# A helical minibinder against copper resistance protein C

How does a helix grip a surface where greasy side chains, exposed backbone and charges lie side by side? It has to cover the nonpolar groups without depriving the polar ones of partners. That is the problem posed by this site on copper resistance protein C from Acetobacteraceae, here approached with a 94-residue minibinder. All structures and binding effects below are computed, and none is measured.

Target sequence: MTSIRKIVASMCLAGNFVLQMADPAYAHAHLNAEIPAADSTGTAPQSLTLGFTEAVVVKLTGVVVTGPKGNVIETGNVSLSDDGKTLTIPLKIDLVPGRYSVTWHALAVDGHKTHGVYGFTVTNR

Starting binder: SEDANELEDLAIRLARVYYGLDEGEEEEGEELSEEQRREMEEIARRIIRVLRRMNPRDAEEFLRILAAGRGDEEEAFHRTFRFLMRVIKRARAQ

Co-folded model of the target and the binder:
Amino acid sequence: MTSIRKIVASMCLAGNFVLQMADPAYAHAHLNAEIPAADSTGTAPQSLTLGFTEAVVVKLTGVVVTGPKGNVIETGNVSLSDDGKTLTIPLKIDLVPGRYSVTWHALAVDGHKTHGVYGFTVTNR
Amino acid sequence: SEDANELEDLAIRLARVYYGLDEGEEEEGEELSEEQRREMEEIARRIIRVLRRMNPRDAEEFLRILAAGRGDEEEAFHRTFRFLMRVIKRARAQ
């Protein structure tokens, strides 16, 4: 009768068999495309685009943009493509020339966490 | 729908509890605390209720995944989370 409670409790009480056989499969959301591209130089973008290898959960995924003086750049509301793999982050200000850093974290739809950092350079020309 | 939104909120809460809420990264295979297990169990019961309202077959499949994950909490979390995300996507696509 209370099989649901027993099943859930069994999952929680079964412990850490996974530790004995730890073999993580690659189902992680890795960054594999970005605009502006990592280590590129170009004019100020109006938005950032981050493409992932797996679909991500937008509410558990975040991006921080840091400017040339270490200042955090204000961004607009993040949007996600229909396939869940591409984030678009509007920039609320015009970026001045200099080096920018993009720090990101993501949670794939299978629940695996990833993070990373990349940079790009803005010039007047 | 209301149910898809509630299910998503519960799935997100499940992930936050699983990873410890504190935004800290778990770089090692850390065992779940008793408190985490208790919270995850409560969330799972709420998920089952929502799934039953949405589609009883999805509630049955969720339970089957939990049962198949006996003895492997990490595998059970990822399989259940992936399943929930698929259900949410399906419900929103109609």

The target presents Val57, Lys59, Leu60, Val109 and Asp110 on loops, and Leu107, Ala108, Gly111, His112 and Lys113 on strands. The binder meets them with helices 1 and 4. Each candidate carries three substitutions in the binder and is compared with the parent sequence, the best design up to that point.

## Candidate 1

In helix 1, p.Asp9Pro replaces the salt-bridge partner of target Lys59, and p.Arg16Ala shortens a side chain lying against target Leu60. In helix 2, p.Glu41Asp alters a residue that grazes target Arg5. Predicted binding goes down, and the parent stays.

The binder repositions, the salt bridge disappears and Ala16 scarcely reaches Leu60. Proline lacks both the charge and the backbone NH, so it may cost helix stability as well as the ion pair.

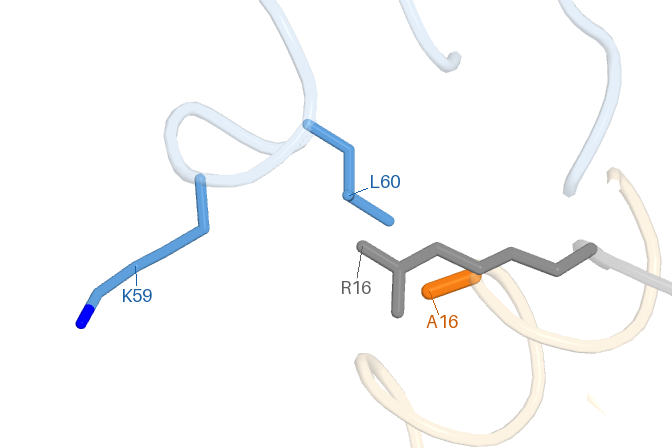
The p.Arg16Ala site beside target Lys59 and Leu60, with the old side chain gray, the new one orange and target residues blue. These views use one predicted model apiece and draw its polar contacts as dashes; the text follows the consensus of the predictions, so the two can differ.

## Candidate 2

Here p.Ala15Ile enlarges a helix 1 residue that just brushes target Leu60 and Leu107. With it come p.Arg37Lys, at a helix 2 position free of target contact, and p.Glu41Arg, near target Arg5. The combination is expected to lower affinity and is set aside.

Ile15 reaches target Leu107 and Gly111, and binder Glu8 pairs with target Lys59, but binder Phe77 leaves Gly111. The extra bulk may be nudging the binder out of its seat.

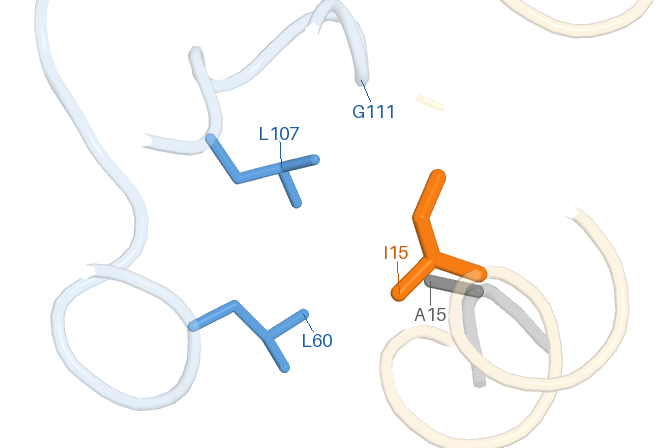
Superposed binders show p.Ala15Ile near target Leu60, Leu107 and Gly111.

## Candidate 3

The substitution p.Arg16Pro removes the side chain resting on target Leu60, while p.Arg37Asp and p.Glu74Leu (helix 4) change residues with no lasting target contact. Put simply, this binder is predicted to stick far less tightly, and it is dropped.

No reliable binding arrangement emerges. A proline within helix 1 is the natural suspect, since it interrupts backbone hydrogen bonding right at the interface.

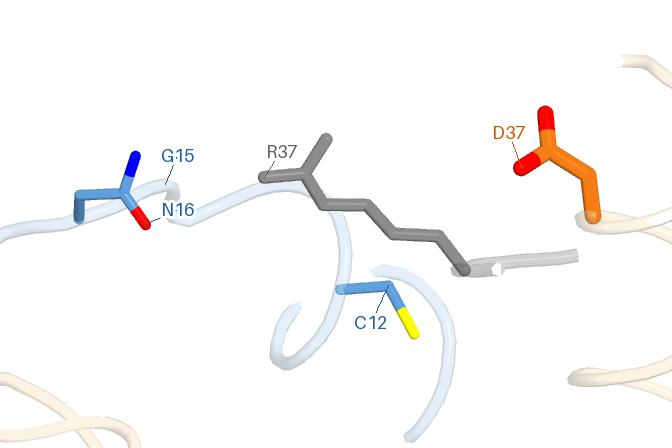
A superposition places p.Arg37Asp near target Cys12, Gly15 and Asn16.

## Candidate 4

This candidate combines p.Arg37Trp, p.Glu41Lys and p.Ala76Ser (helix 4). Of the old residues, only Glu41 touches the target, lightly, at Arg5. Computed target engagement is greatly reduced, so the parent remains.

The complex cannot be modelled with confidence, and the parent's contacts do not explain why. Serine's weaker helix preference could contribute.

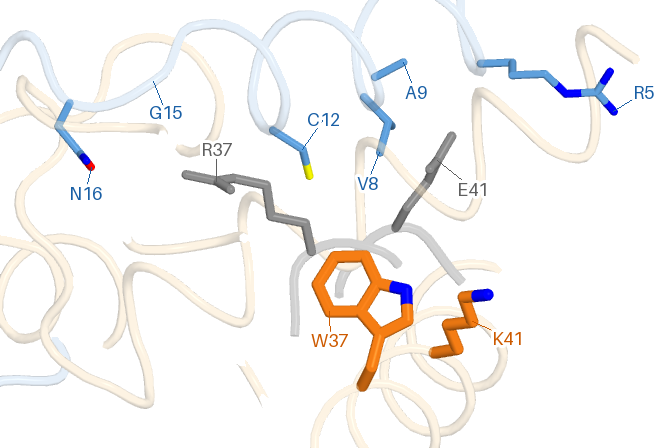
A superposition shows p.Glu41Lys and p.Arg37Trp with target residues including Arg5, Val8 and Cys12.

## Candidate 5

In helix 2, p.Arg37His and p.Arg52Leu replace noncontacting arginines. In helix 4, p.Glu73Trp replaces a residue that skims target Met11. Predicted binding stays about where it was, and the parent is kept.

None of the new side chains engages the target, which probably explains the tolerance. The binder does move, and its Phe81 loses touch with target Asp110.

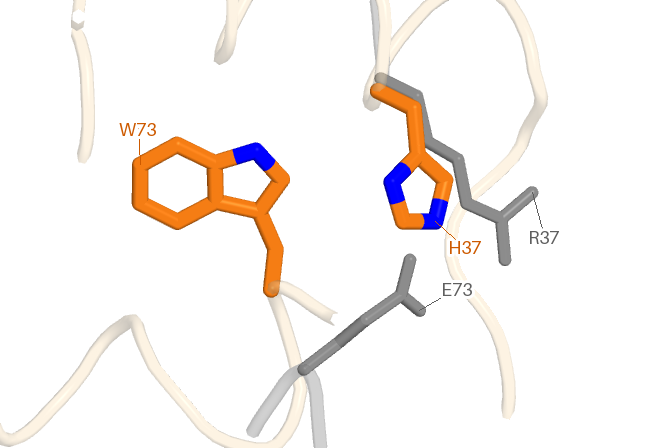
Superposed binders show p.Glu73Trp and p.Arg37His, with no target residue near enough to draw.

## Candidate 6

Now p.Ile12Phe alters the helix 1 residue seated against target Lys59 and Leu60. In helix 4, p.Met85Val shortens the partner of target Val109, and p.Glu73His changes the residue beside target Met11. These substitutions are expected to lower affinity sharply and are discarded.

There is no dependable model of the complex. A rigid ring may be too large for position 12, and valine may lack methionine's reach at 85, but the effects cannot be separated.

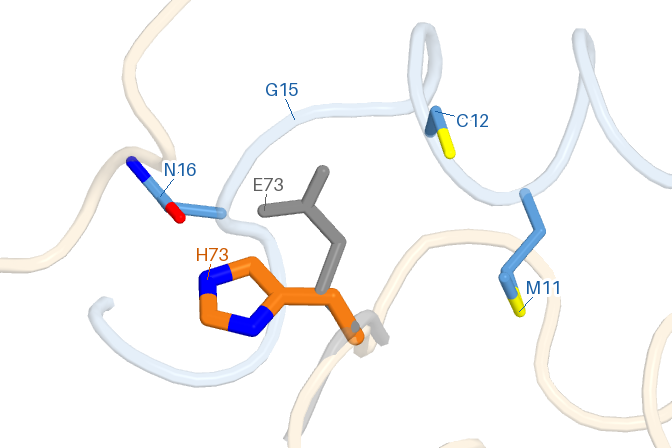
A superposition places p.Glu73His near target Met11, Cys12, Gly15 and Asn16.

## Candidate 7

The substitution p.Ala15Ile returns, at the edge of target Leu60 and Leu107. Its companions lie in a binder loop: p.Glu26Gln, where the glutamate grazes target Lys113, and p.Glu31Asp, which is off the interface. In short, the binder is predicted to hold less tightly, and the parent stands.

Ile15 meets target Leu60, Leu107 and Gly111, and the Glu8 salt bridge reappears. Yet binder Arg16, Tyr19 and Phe77 lose their packing against those same residues, respectively. As in candidate 2, isoleucine seems to gain contacts at its neighbors' expense.

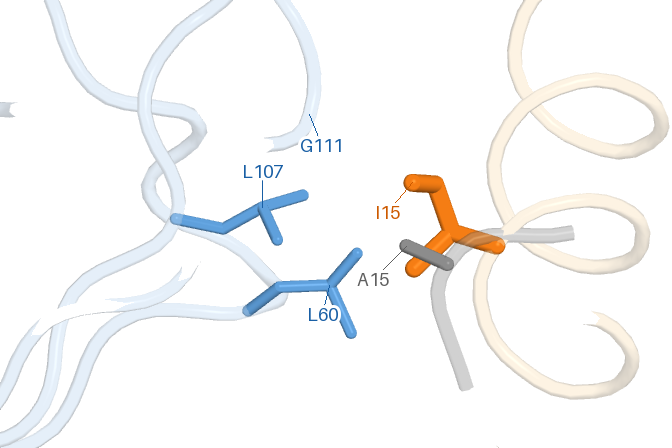
The p.Ala15Ile site with target Leu60, Leu107 and Gly111.

## Candidate 8

In helix 1, p.Arg16Lys changes the residue against target Leu60, and p.Tyr19Asp removes a ring that covers target Leu107, Gly111 and Lys113 and hydrogen-bonds to the Gly111 backbone. In helix 4, p.Phe81Val replaces the ring spanning target Val57, Leu107 and Val109 through Gly111. Modelled engagement falls far below the parent's, and nothing is carried forward.

No convincing complex forms. Losing both rings probably strips away much of the nonpolar interface, and aspartate is a poor cover for leucine.

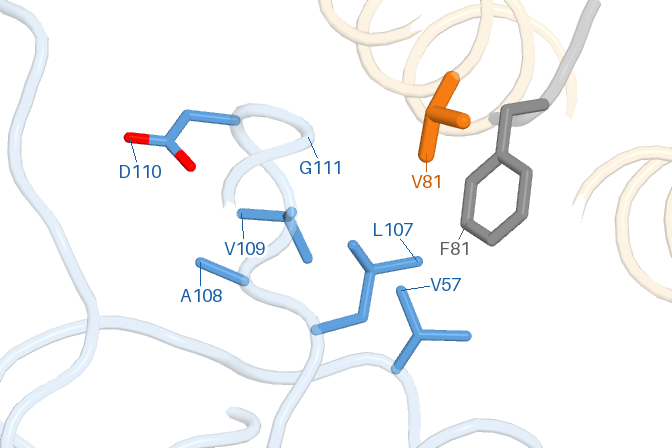
The p.Phe81Val site with target Val57 and Leu107 through Gly111.

## Candidate 9

Here p.Ile12Gln puts an amide where isoleucine lies against target Lys59 and Leu60, while p.Arg37Ile and p.Glu74Met change noncontacting residues. Predicted binding drops steeply, leaving the parent in place.

The binder finds no well-defined position. The likeliest cause is glutamine, which is longer than isoleucine and brings a polar group to a hydrocarbon contact.

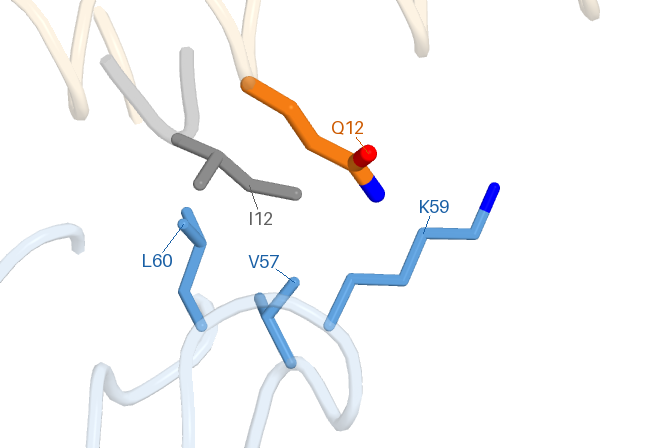
The p.Ile12Gln site with target Val57, Lys59 and Leu60.

## Candidate 10

In helix 4, p.Phe77Tyr adds a hydroxyl to the ring against target Gly111, and p.Arg82Met removes the positive charge beside target Asp110. In helix 2, p.Ala44Leu enlarges a noncontacting residue. The set is expected to weaken affinity greatly and is not kept.

Tyr77 hydrogen-bonds to the Gly111 backbone, Met82 touches target Tyr26 and Asp110, and Leu44 meets target Ile7 and Met11 as the binder moves. These gains do not account for the outcome. Losing a favorable charge near Asp110 is one possibility.

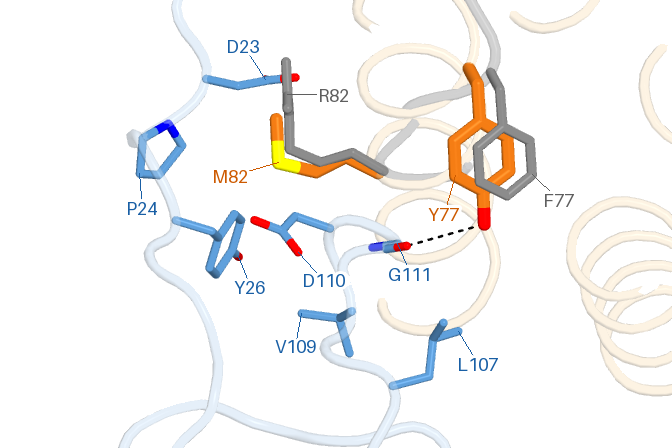
Superposed binders show p.Arg82Met and p.Phe77Tyr with target residues including Tyr26, Asp110 and Gly111.

## Candidate 11

The substitutions p.Glu31Gln and p.Arg70Asp fall in loops, and p.Leu63Phe in helix 3. None of the old residues holds the target. Simply stated, the predicted grip is looser, so the parent continues.

The binder settles differently, but the new residues also stay clear of the target, and the contacts offer no explanation.

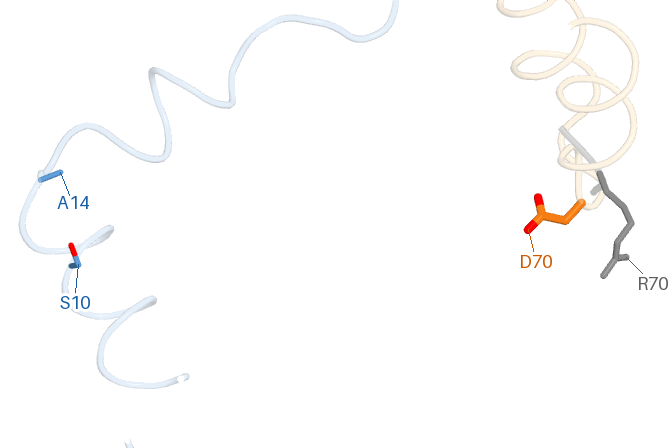
The p.Arg70Asp site with target Ser10 and Ala14.

## Candidate 12

Here p.Ile12Val trims one carbon from the residue against target Lys59 and Leu60. The accompanying p.Glu30Ala (loop) and p.Thr80Ser (helix 4) affect noncontacting positions. Computed engagement improves, and this candidate becomes the parent sequence, with all three substitutions.

Val12 keeps both contacts, the binder adjusts, and its Glu8 forms a salt bridge with Lys59. A smaller branched side chain may let helix 1 sit more comfortably, although the other substitutions could share the credit.

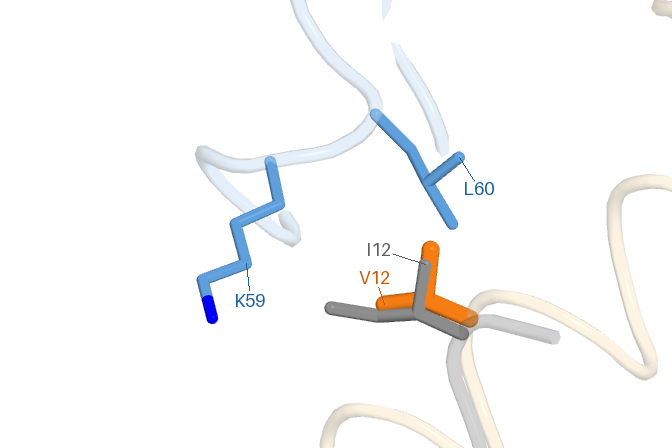
The p.Ile12Val site with target Lys59 and Leu60.

## Candidate 13

On the new parent, p.Val12Leu lengthens the residue against target Lys59 and Leu60. Alongside it, p.Phe77Ile removes the ring on target Gly111, and p.Arg82Thr shortens the neighbor of target Asp110. Predicted binding goes far down, and the candidate is set aside.

The model yields no trustworthy complex. Leucine, like phenylalanine and glutamine, lacks the β-branch of isoleucine and valine, so shape may matter at position 12. The helix 4 changes could equally be responsible.

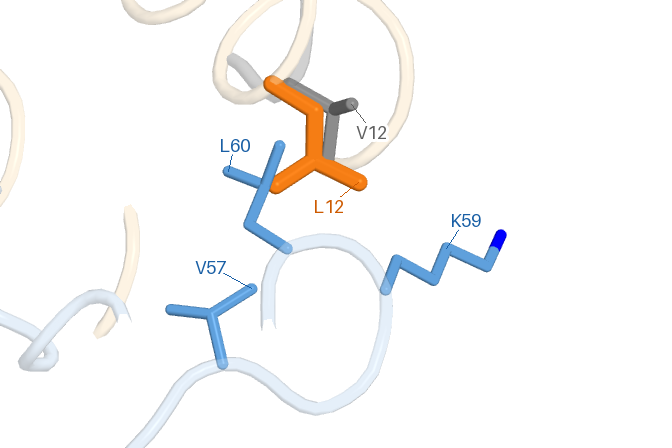
A superposition places p.Val12Leu near target Val57, Lys59 and Leu60.

## Candidate 14

In this parent, binder His78 of helix 4 rests against target Gly111 and His112 and hydrogen-bonds to His112 and the Asp110 backbone. The candidate combines p.His78Phe with p.Glu26Gly and p.Leu63Glu, both at positions without persistent target contact. Together they are expected to raise affinity, and all three enter the parent sequence.

Phe78 keeps the packing without the hydrogen bonds, and Gly26 brushes target Lys113. The binder shifts, giving up its Glu8 salt bridge and the contact of its Phe81 with Asp110. A nonpolar ring may suit this flat patch because it is easier to desolvate, though its contribution is not isolated.

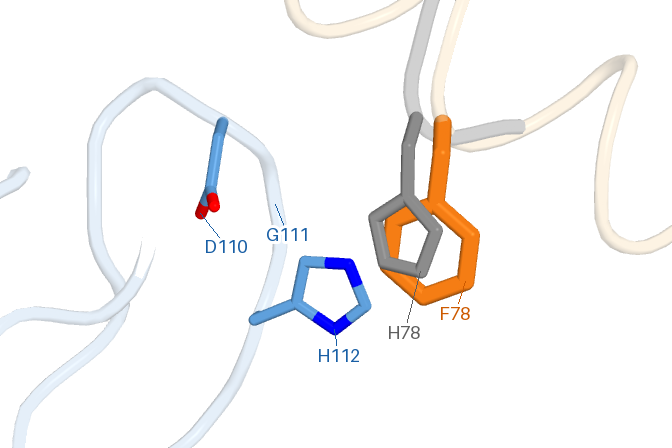
The p.His78Phe site with target Asp110, Gly111 and His112.

## Candidate 15

The loop substitution p.Leu21Lys changes a residue grazing target Leu60 and Lys113. With it, p.Phe77Trp enlarges a ring that now only skims target Gly111, and p.Arg82Glu reverses the charge against target Asp110. In plain terms, the binder is predicted to stick much less tightly, and the parent is retained.

Trp77 lies on Gly111 and hydrogen-bonds to its backbone, Lys21 is out of contact, and the Glu8 bridge returns. Glu82 remains against Asp110, where like charges probably repel. Methionine and threonine also lack the positive charge, but every change at 82 comes with one at 77, so the cause is uncertain.

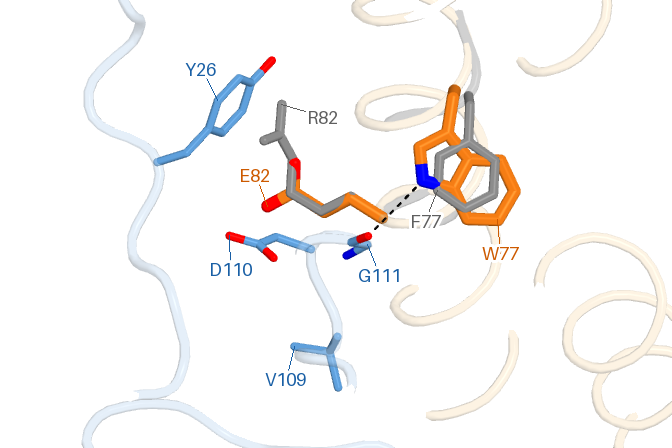
Superposed binders show p.Arg82Glu and p.Phe77Trp with target Tyr26, Val109, Asp110 and Gly111.

## Candidate 16

Here p.Asp9Glu lengthens the salt-bridge partner of target Lys59, and p.Phe78Tyr adds a hydroxyl to the ring on target Gly111 and His112. The third substitution, p.Phe81Met, replaces the ring covering target Val57, Leu107, Val109 and Gly111. Modelled engagement is greatly reduced, and the parent is unchanged.

Glu9 loses the salt bridge despite keeping the charge, while Tyr78 preserves its packing. Met81 retains only Gly111, although binder Met85 now reaches Val57. A flexible chain, like the small valine earlier, probably cannot replace the broad face of phenylalanine.

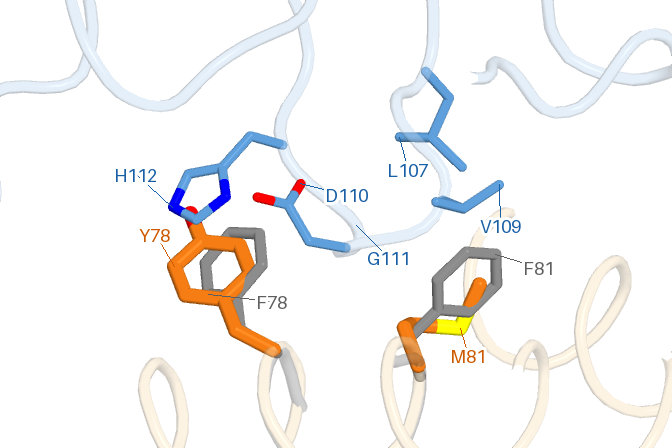
Superposed binders show p.Phe81Met and p.Phe78Tyr with target Leu107 and Val109 through His112.

## The resulting design

Candidate 14 is the best overall, carrying p.Ile12Val, p.Glu26Gly, p.Glu30Ala, p.Leu63Glu, p.His78Phe and p.Thr80Ser. It is predicted to bind far better than the starting design, with a confidently modelled interface.

Final binder: SEDANELEDLAVRLARVYYGLDEGEGEEGAELSEEQRREMEEIARRIIRVLRRMNPRDAEEFERILAAGRGDEEEAFFRSFRFLMRVIKRARAQ

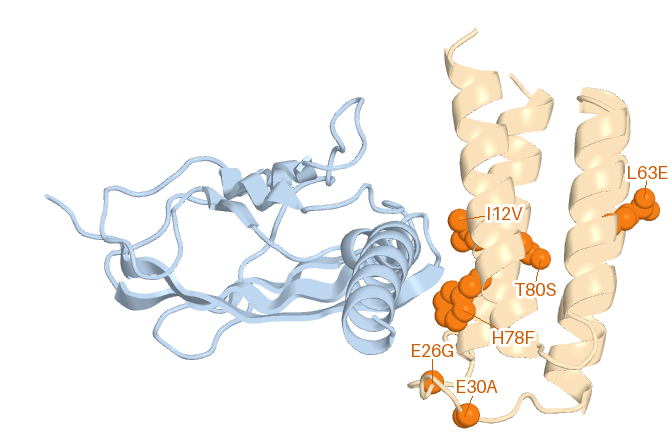
The final complex, with the target pale blue, the binder pale orange and side chains that differ from the start as orange spheres.

## What this target wants from a binder

Because substitutions always come in groups, these preferences are inferences. On binder helix 1, the predictions favor Asp9 paired with target Lys59, a small β-branched Val12 against Lys59 and Leu60, and a long Arg16 over Leu60. Tyr19 supplies a ring for target Leu107 and Lys113 and a hydrogen bond to the Gly111 backbone.

On helix 4, they favor Phe81 across target Val57, Leu107, Val109 and Gly111, and Phe78 against Gly111 and His112. They also favor keeping a positive Arg82 beside target Asp110, a long nonpolar Met85 on Val109, and Phe77 at the rim.

The predictions argue against proline in helix 1, isoleucine at binder position 15, bulky or polar residues at 12, loss of the rings at 19 and 81, and an acid at 82. Extra polar contacts are no guarantee: the Glu8 salt bridge appears in candidates predicted to be both stronger and weaker, and the final design does without it.